# Fitting an antibody to a MoaD/ThiS family protein

A phenylalanine on a helix is the landmark of this site, lying between the heavy and light chains of the antibody modelled against it. The target is a MoaD/ThiS family protein from Bacillota, possibly a single domain of it, and the binder is an antibody Fv.

Target sequence: MQVKIKVYPPPFIKADALDQDNFIEIDEGGTLRQIYQKLKIPLFLSPFIYSTVNYKKTNLDTSLKKGDIVSFISFMSGG

Starting design: VH: QVQLVQSGAELKKPGSSVKVSCKASGYTFTPYIDNWVKQAPGQGLEWIGRIFSVDGSTHYNQDFKDKATLTVDKSTNTAYMELSSLRSEDTAVYYCARLTPLLHFDWGQGTLVTVSS VL: DIQMTQSPSTLSASVGDRVTITCKASENIGSWLSWYQQKPGKAPKLLIYGASSLRTGVPSRFSGSGSGTDFTLTISSLQPDDFATYYCGQIFSENMTFGQGTKVEVK

Every structure and outcome described here comes from computational prediction, and none is measured. Numbering runs sequentially along each chain, without a standard antibody scheme.

The landmark is target F44, which shares a helical stretch with L45, P47 and F48. Nearby are the target's loop residues F12, I13, K14, K40, I41, P42 and M76. At the outset, the heavy chain covers target F44, P47, F48 and M76, while the light chain meets target F12, K40, P42, F44 and L45. Each candidate is made from the best design so far, the incumbent, and is compared with it.

1. The first replacement is heavy-chain P101→A, in CDR-H3, where the proline rests against target F48 and M76. Predicted binding is unchanged, and the starting design remains the incumbent. Alanine touches the same residues, while light-chain W32 trades target F12 for I13. A small nonpolar side chain seems sufficient here, even without the rigidity of proline.

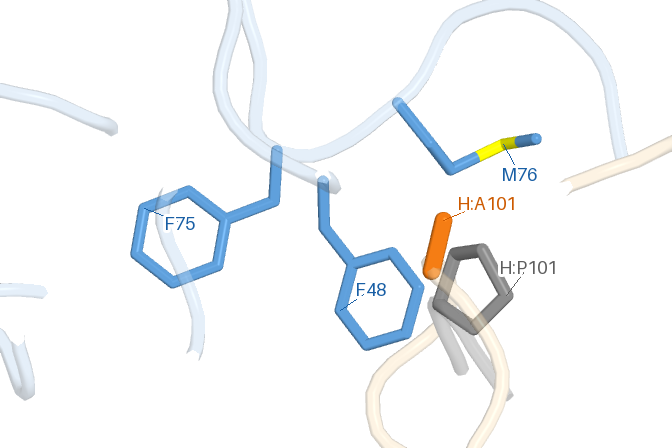
Heavy-chain P101→A beside target F48, F75 and M76, with the old side chain in gray, the new one in orange and target residues in blue. Here and below, any dashes link polar atoms that lie close in one sampled model; some don't hold up in repeat predictions, and the text doesn't count them.

2. Light-chain F92→Y adds a hydroxyl to a CDR-L3 ring that lies against target K40 and P42. The candidate ranks about level with the incumbent and is set aside. Tyrosine keeps these contacts and makes no new hydrogen bond to the target, so the shared aromatic ring probably does the work.

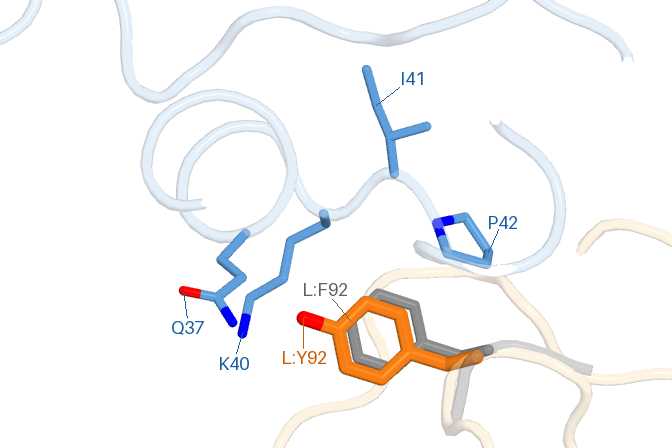
Light-chain F92→Y with target Q37, K40, I41 and P42.

3. In CDR-H1, heavy-chain P31→L replaces a proline that touches target F48. There is no appreciable change in predicted binding, so proline stays. Leucine also meets target F48 but finds no further partner, which may explain why its extra reach brings nothing.

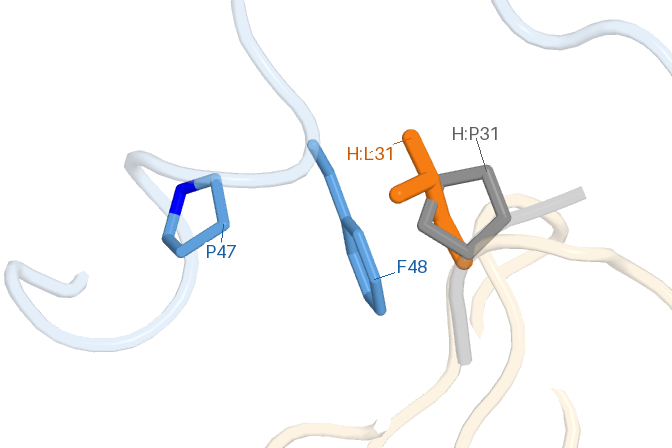
Heavy-chain P31→L with target P47 and F48.

4. Heavy-chain L103→P puts a proline in place of the CDR-H3 leucine that contacts target M76. This candidate is expected to bind about as well as the incumbent and is not retained. Proline preserves the contact, and light-chain W32 picks up target I13. Either nonpolar shape appears to suit the flexible methionine side chain.

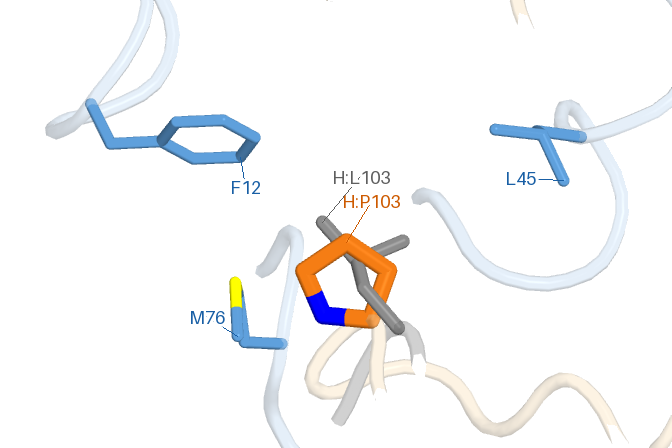
Heavy-chain L103→P with target F12, L45 and M76.

5. Light-chain G50→I introduces a side chain in CDR-L2, where glycine makes no consistent contact with the target. Predicted binding is improved, and the candidate becomes the incumbent. Isoleucine lies against target F12, and light-chain W32 gains target I13. That second contact also appears in candidates 1 and 4 without benefit, so the likelier cause is the branched hydrocarbon covering the phenylalanine ring.

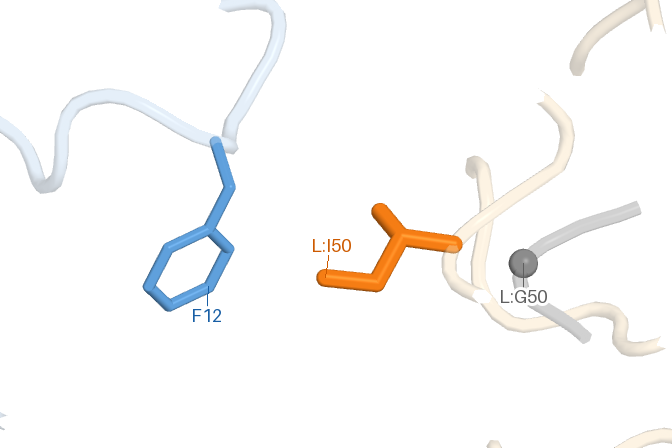
Light-chain G50→I with target F12.

6. The next candidate combines heavy-chain I33→L / light-chain W32→I. The CDR-H1 isoleucine contacts target F44 and F48. The CDR-L1 tryptophan spans target F12, I13, I41, P42 and L45, and forms a hydrogen bond to the backbone of target K40. Predicted binding is greatly reduced, and the incumbent stands. The antibody can no longer be placed reliably on the target, so new contacts cannot be read. Isoleucine has neither the broad face of tryptophan nor its ring NH, a plausible cause, although the heavy-chain replacement may contribute.

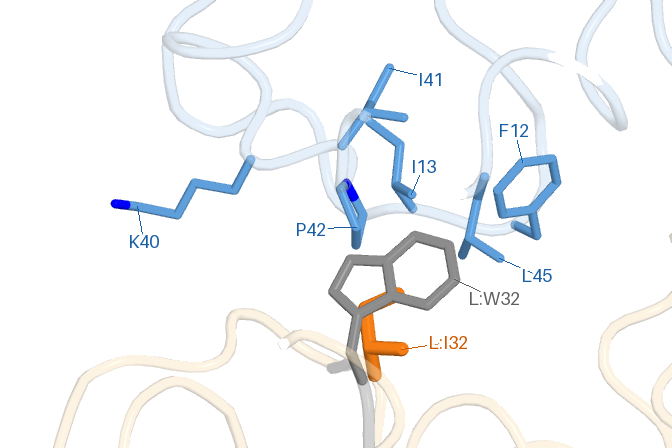
Light-chain W32→I with target F12, I13, K40, I41, P42 and L45.

7. Light-chain W32→I / I50→M replaces the same tryptophan, this time together with the isoleucine covering target F12. The result is expected to be a far weaker binder and is discarded. Again the modelled arrangement is too uncertain to interpret. Loss of light-chain W32 is common to this candidate and the previous one, which suggests that it anchors the interface, though it is never replaced alone.

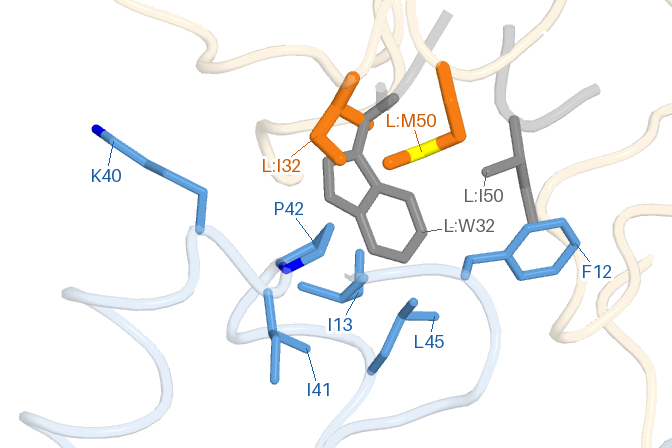
Light-chain W32→I / I50→M with target F12, I13, K40, I41, P42 and L45.

8. Heavy-chain L99→V shortens a CDR-H3 side chain that, in the incumbent, touches target F48. Predicted binding is essentially unchanged, and leucine is kept. Valine still reaches target F48, but the antibody shifts. Heavy-chain I33 moves from target F44 to P47, heavy-chain R50 gains target P47, and heavy-chain W47 meets target F44. Meanwhile light-chain N28 loses target K40, and light-chain W32 loses target I13. The gains and losses apparently balance.

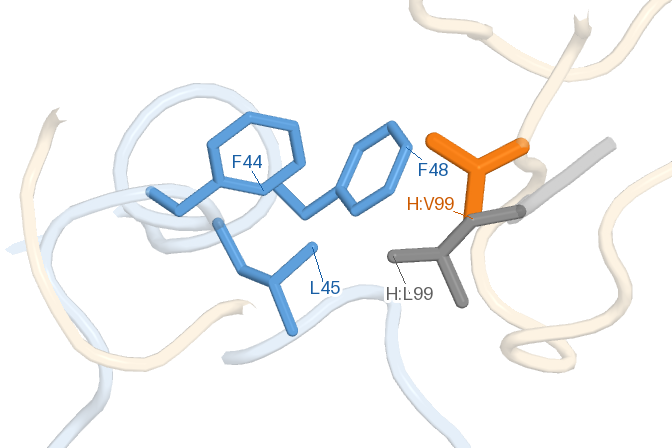
Heavy-chain L99→V with target F44, L45 and F48.

9. Heavy-chain Y32→E / light-chain I91→V alters residues on the fringe of the interface. The tyrosine only grazes target F48, and the isoleucine makes slight contact with target P42 and F44. Together the replacements are predicted to weaken binding, so neither is carried forward. The new residues brush the same partners, and the contacts do not explain the decline. A charge beside a nonpolar patch, or poorer support for the loops, might be responsible.

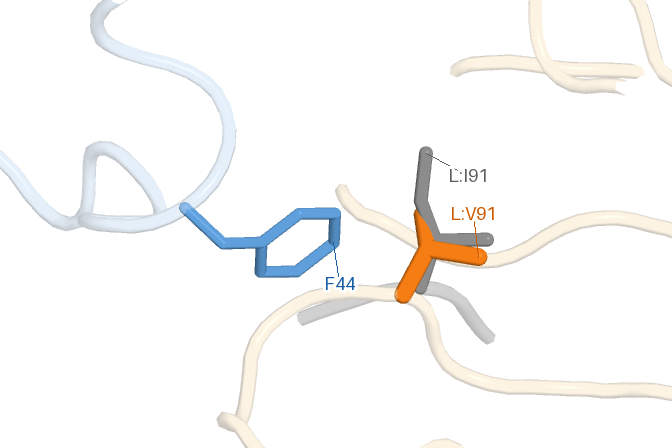
Light-chain I91→V with target F44.

10. Heavy-chain Y32→V / L103→Q changes that tyrosine near target F48 along with the CDR-H3 leucine, which in the incumbent contacts target F12 and F75. The candidate ranks lower and is dropped. Valine still grazes target F48, but glutamine leaves the leucine's partners for target L45. Heavy-chain L99 gains target F44 and L45, while light-chain N28 loses target K40 and light-chain I50 loses target F12. A polar amide may suit this nonpolar spot less well than leucine or proline. However, candidate 9 also lacks the tyrosine, so either replacement could be at fault.

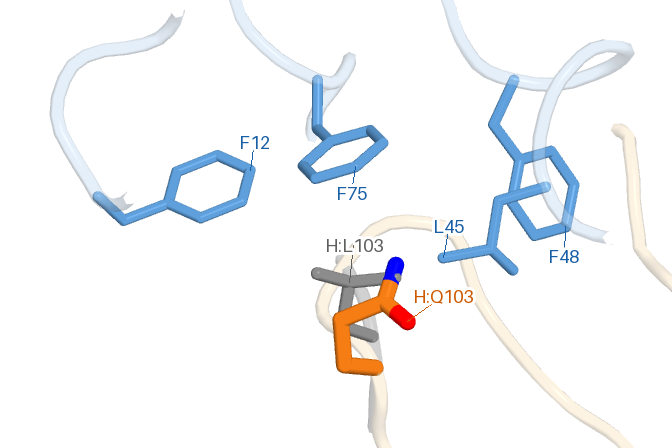
Heavy-chain L103→Q with target F12, L45, F48 and F75.

11. Light-chain G30→N replaces a CDR-L1 glycine that makes only glancing contact with target K40. Predicted binding is much stronger, and this candidate takes over as the incumbent. Asparagine fits against target K14 and K40 and forms a hydrogen bond to the K14 backbone. The likely advantage is that a short amide both fills the space beside the lysines and satisfies a polar main-chain group. Backbone atoms are also less mobile partners than the tip of a lysine.

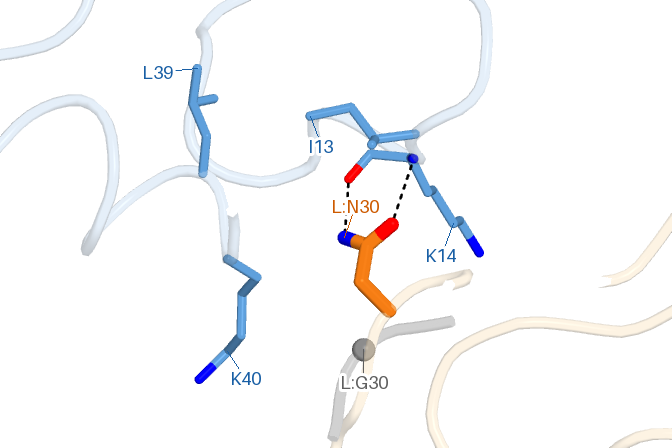
Light-chain G30→N with target I13, K14, L39 and K40.

12. Also in CDR-L1, light-chain N28→W / S31→V replaces an asparagine resting on target K40 and a serine just within reach of target F12, I13 and K14. Predicted binding is reduced, leaving the incumbent in place. Yet tryptophan contacts target K14 and K40, valine meets target I13, and light-chain N30 gains a hydrogen bond to the backbone of target L39. These additions do not account for the outcome. The bulky ring or the missing hydroxyl could carry a cost, but their effects cannot be separated.

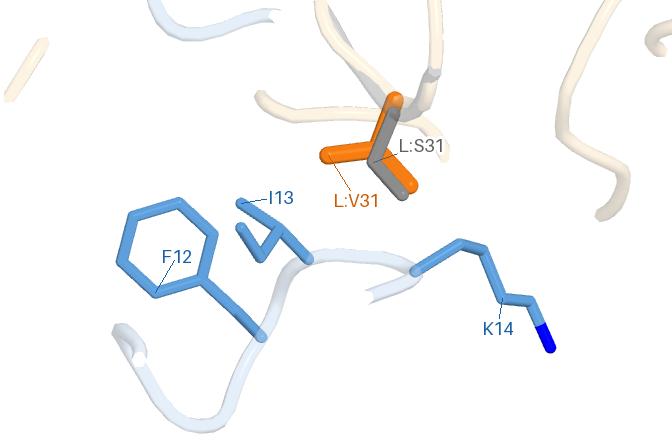
Light-chain S31→V with target F12, I13 and K14.

13. Light-chain T56→I changes a CDR-L2 residue that has no lasting contact with the target. The candidate ranks much the same, and threonine stays. Isoleucine makes no steady contact either. The position is presumably too distant for added hydrophobic surface to matter.

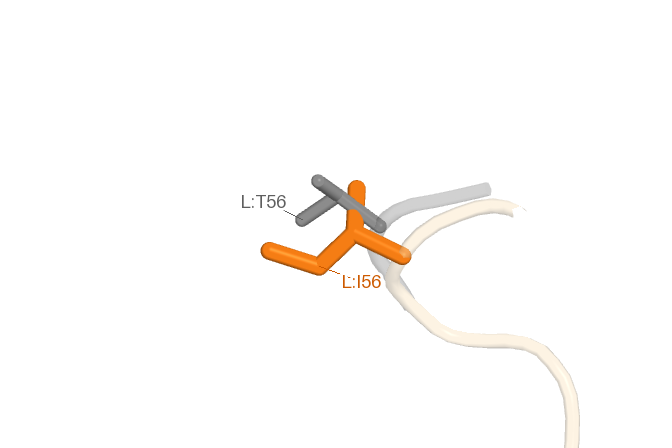
Light-chain T56→I, with no target residue close enough to be drawn.

14. Heavy-chain R50→H / light-chain S31→T replaces a CDR-H2 arginine lying against target F44 and the serine at the edge of target F12, I13 and K14. The pair is predicted to strengthen binding and gives a new incumbent. Histidine keeps the contact with target F44. Threonine rests on target I13 and forms a hydrogen bond to the backbone of target F12. It is branched like the valine of candidate 12 but keeps a hydroxyl, a combination that may suit this spot. This candidate alone cannot show which replacement helps.

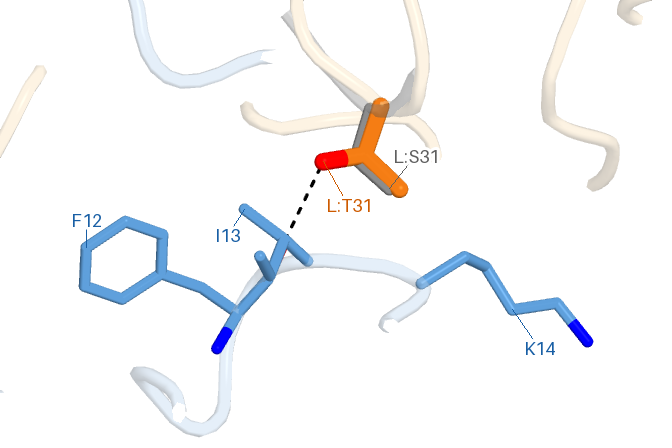
Light-chain S31→T with target F12, I13 and K14.

15. Heavy-chain H50→R restores arginine where histidine contacts target F44, leaving light-chain T31 in place. Predicted binding is unchanged, so the incumbent keeps its histidine. Arginine meets the same phenylalanine, and either flat group seems able to lie against the ring. The reversal points to light-chain S31→T as the source of the previous gain.

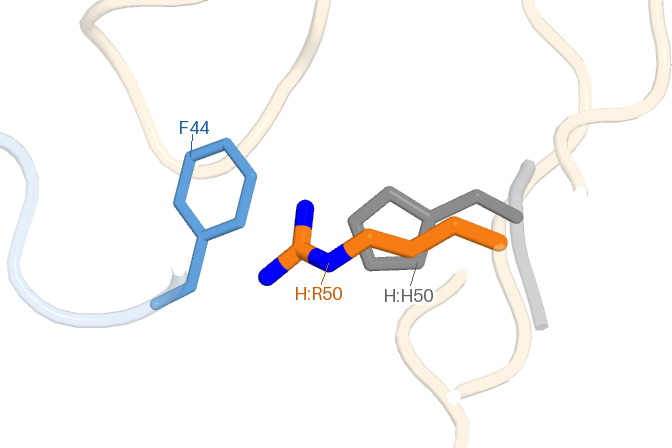
Heavy-chain H50→R with target F44.

The best design overall is candidate 14, which carries light-chain G30→N / S31→T / G50→I and heavy-chain R50→H. It ranks far higher than the starting design, and its interface is predicted with confidence.

Final design: VH: QVQLVQSGAELKKPGSSVKVSCKASGYTFTPYIDNWVKQAPGQGLEWIGHIFSVDGSTHYNQDFKDKATLTVDKSTNTAYMELSSLRSEDTAVYYCARLTPLLHFDWGQGTLVTVSS VL: DIQMTQSPSTLSASVGDRVTITCKASENINTWLSWYQQKPGKAPKLLIYIASSLRTGVPSRFSGSGSGTDFTLTISSLQPDDFATYYCGQIFSENMTFGQGTKVEVK

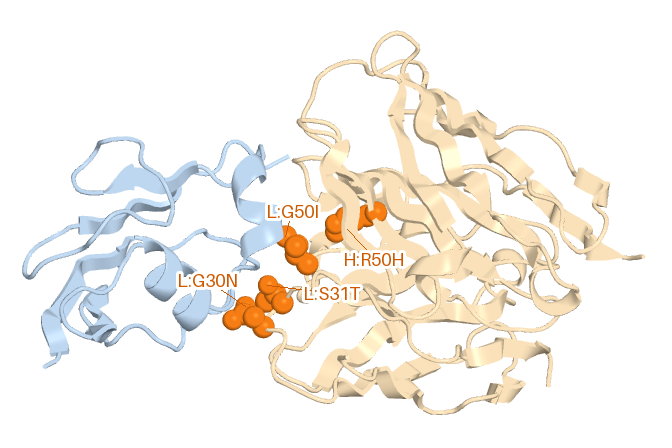
The whole final complex, with the target in pale blue, the binder in pale orange and side chains that differ from the start as orange spheres.

For this target, the predictions favor nonpolar coverage combined with hydrogen bonds to the loop backbone. Light-chain W32 appears central, laying a large ring across target F12, I13, I41, P42 and L45 while bonding to the K40 backbone. Beside it, the preferred residues are small and polar: light-chain N30 for the backbone of target K14, and light-chain T31 for that of target F12. Light-chain position 50 benefits from a hydrophobic side chain against target F12, and light-chain position 92 accepts phenylalanine or tyrosine over target K40 and P42.

Around target F44, P47, F48 and M76, the predictions allow more freedom. Heavy-chain I33 and F52 supply nonpolar contact, heavy-chain positions 31, 99, 101 and 103 each tolerate another nonpolar residue, and heavy-chain position 50 takes arginine or histidine.

The main thing to avoid is shrinking light-chain W32. The predictions also caution against removing heavy-chain Y32, making heavy-chain position 103 polar, and pairing a bulky light-chain residue 28 with a nonpolar residue 31. Each of these warnings rests on combined replacements, so the individual costs remain uncertain.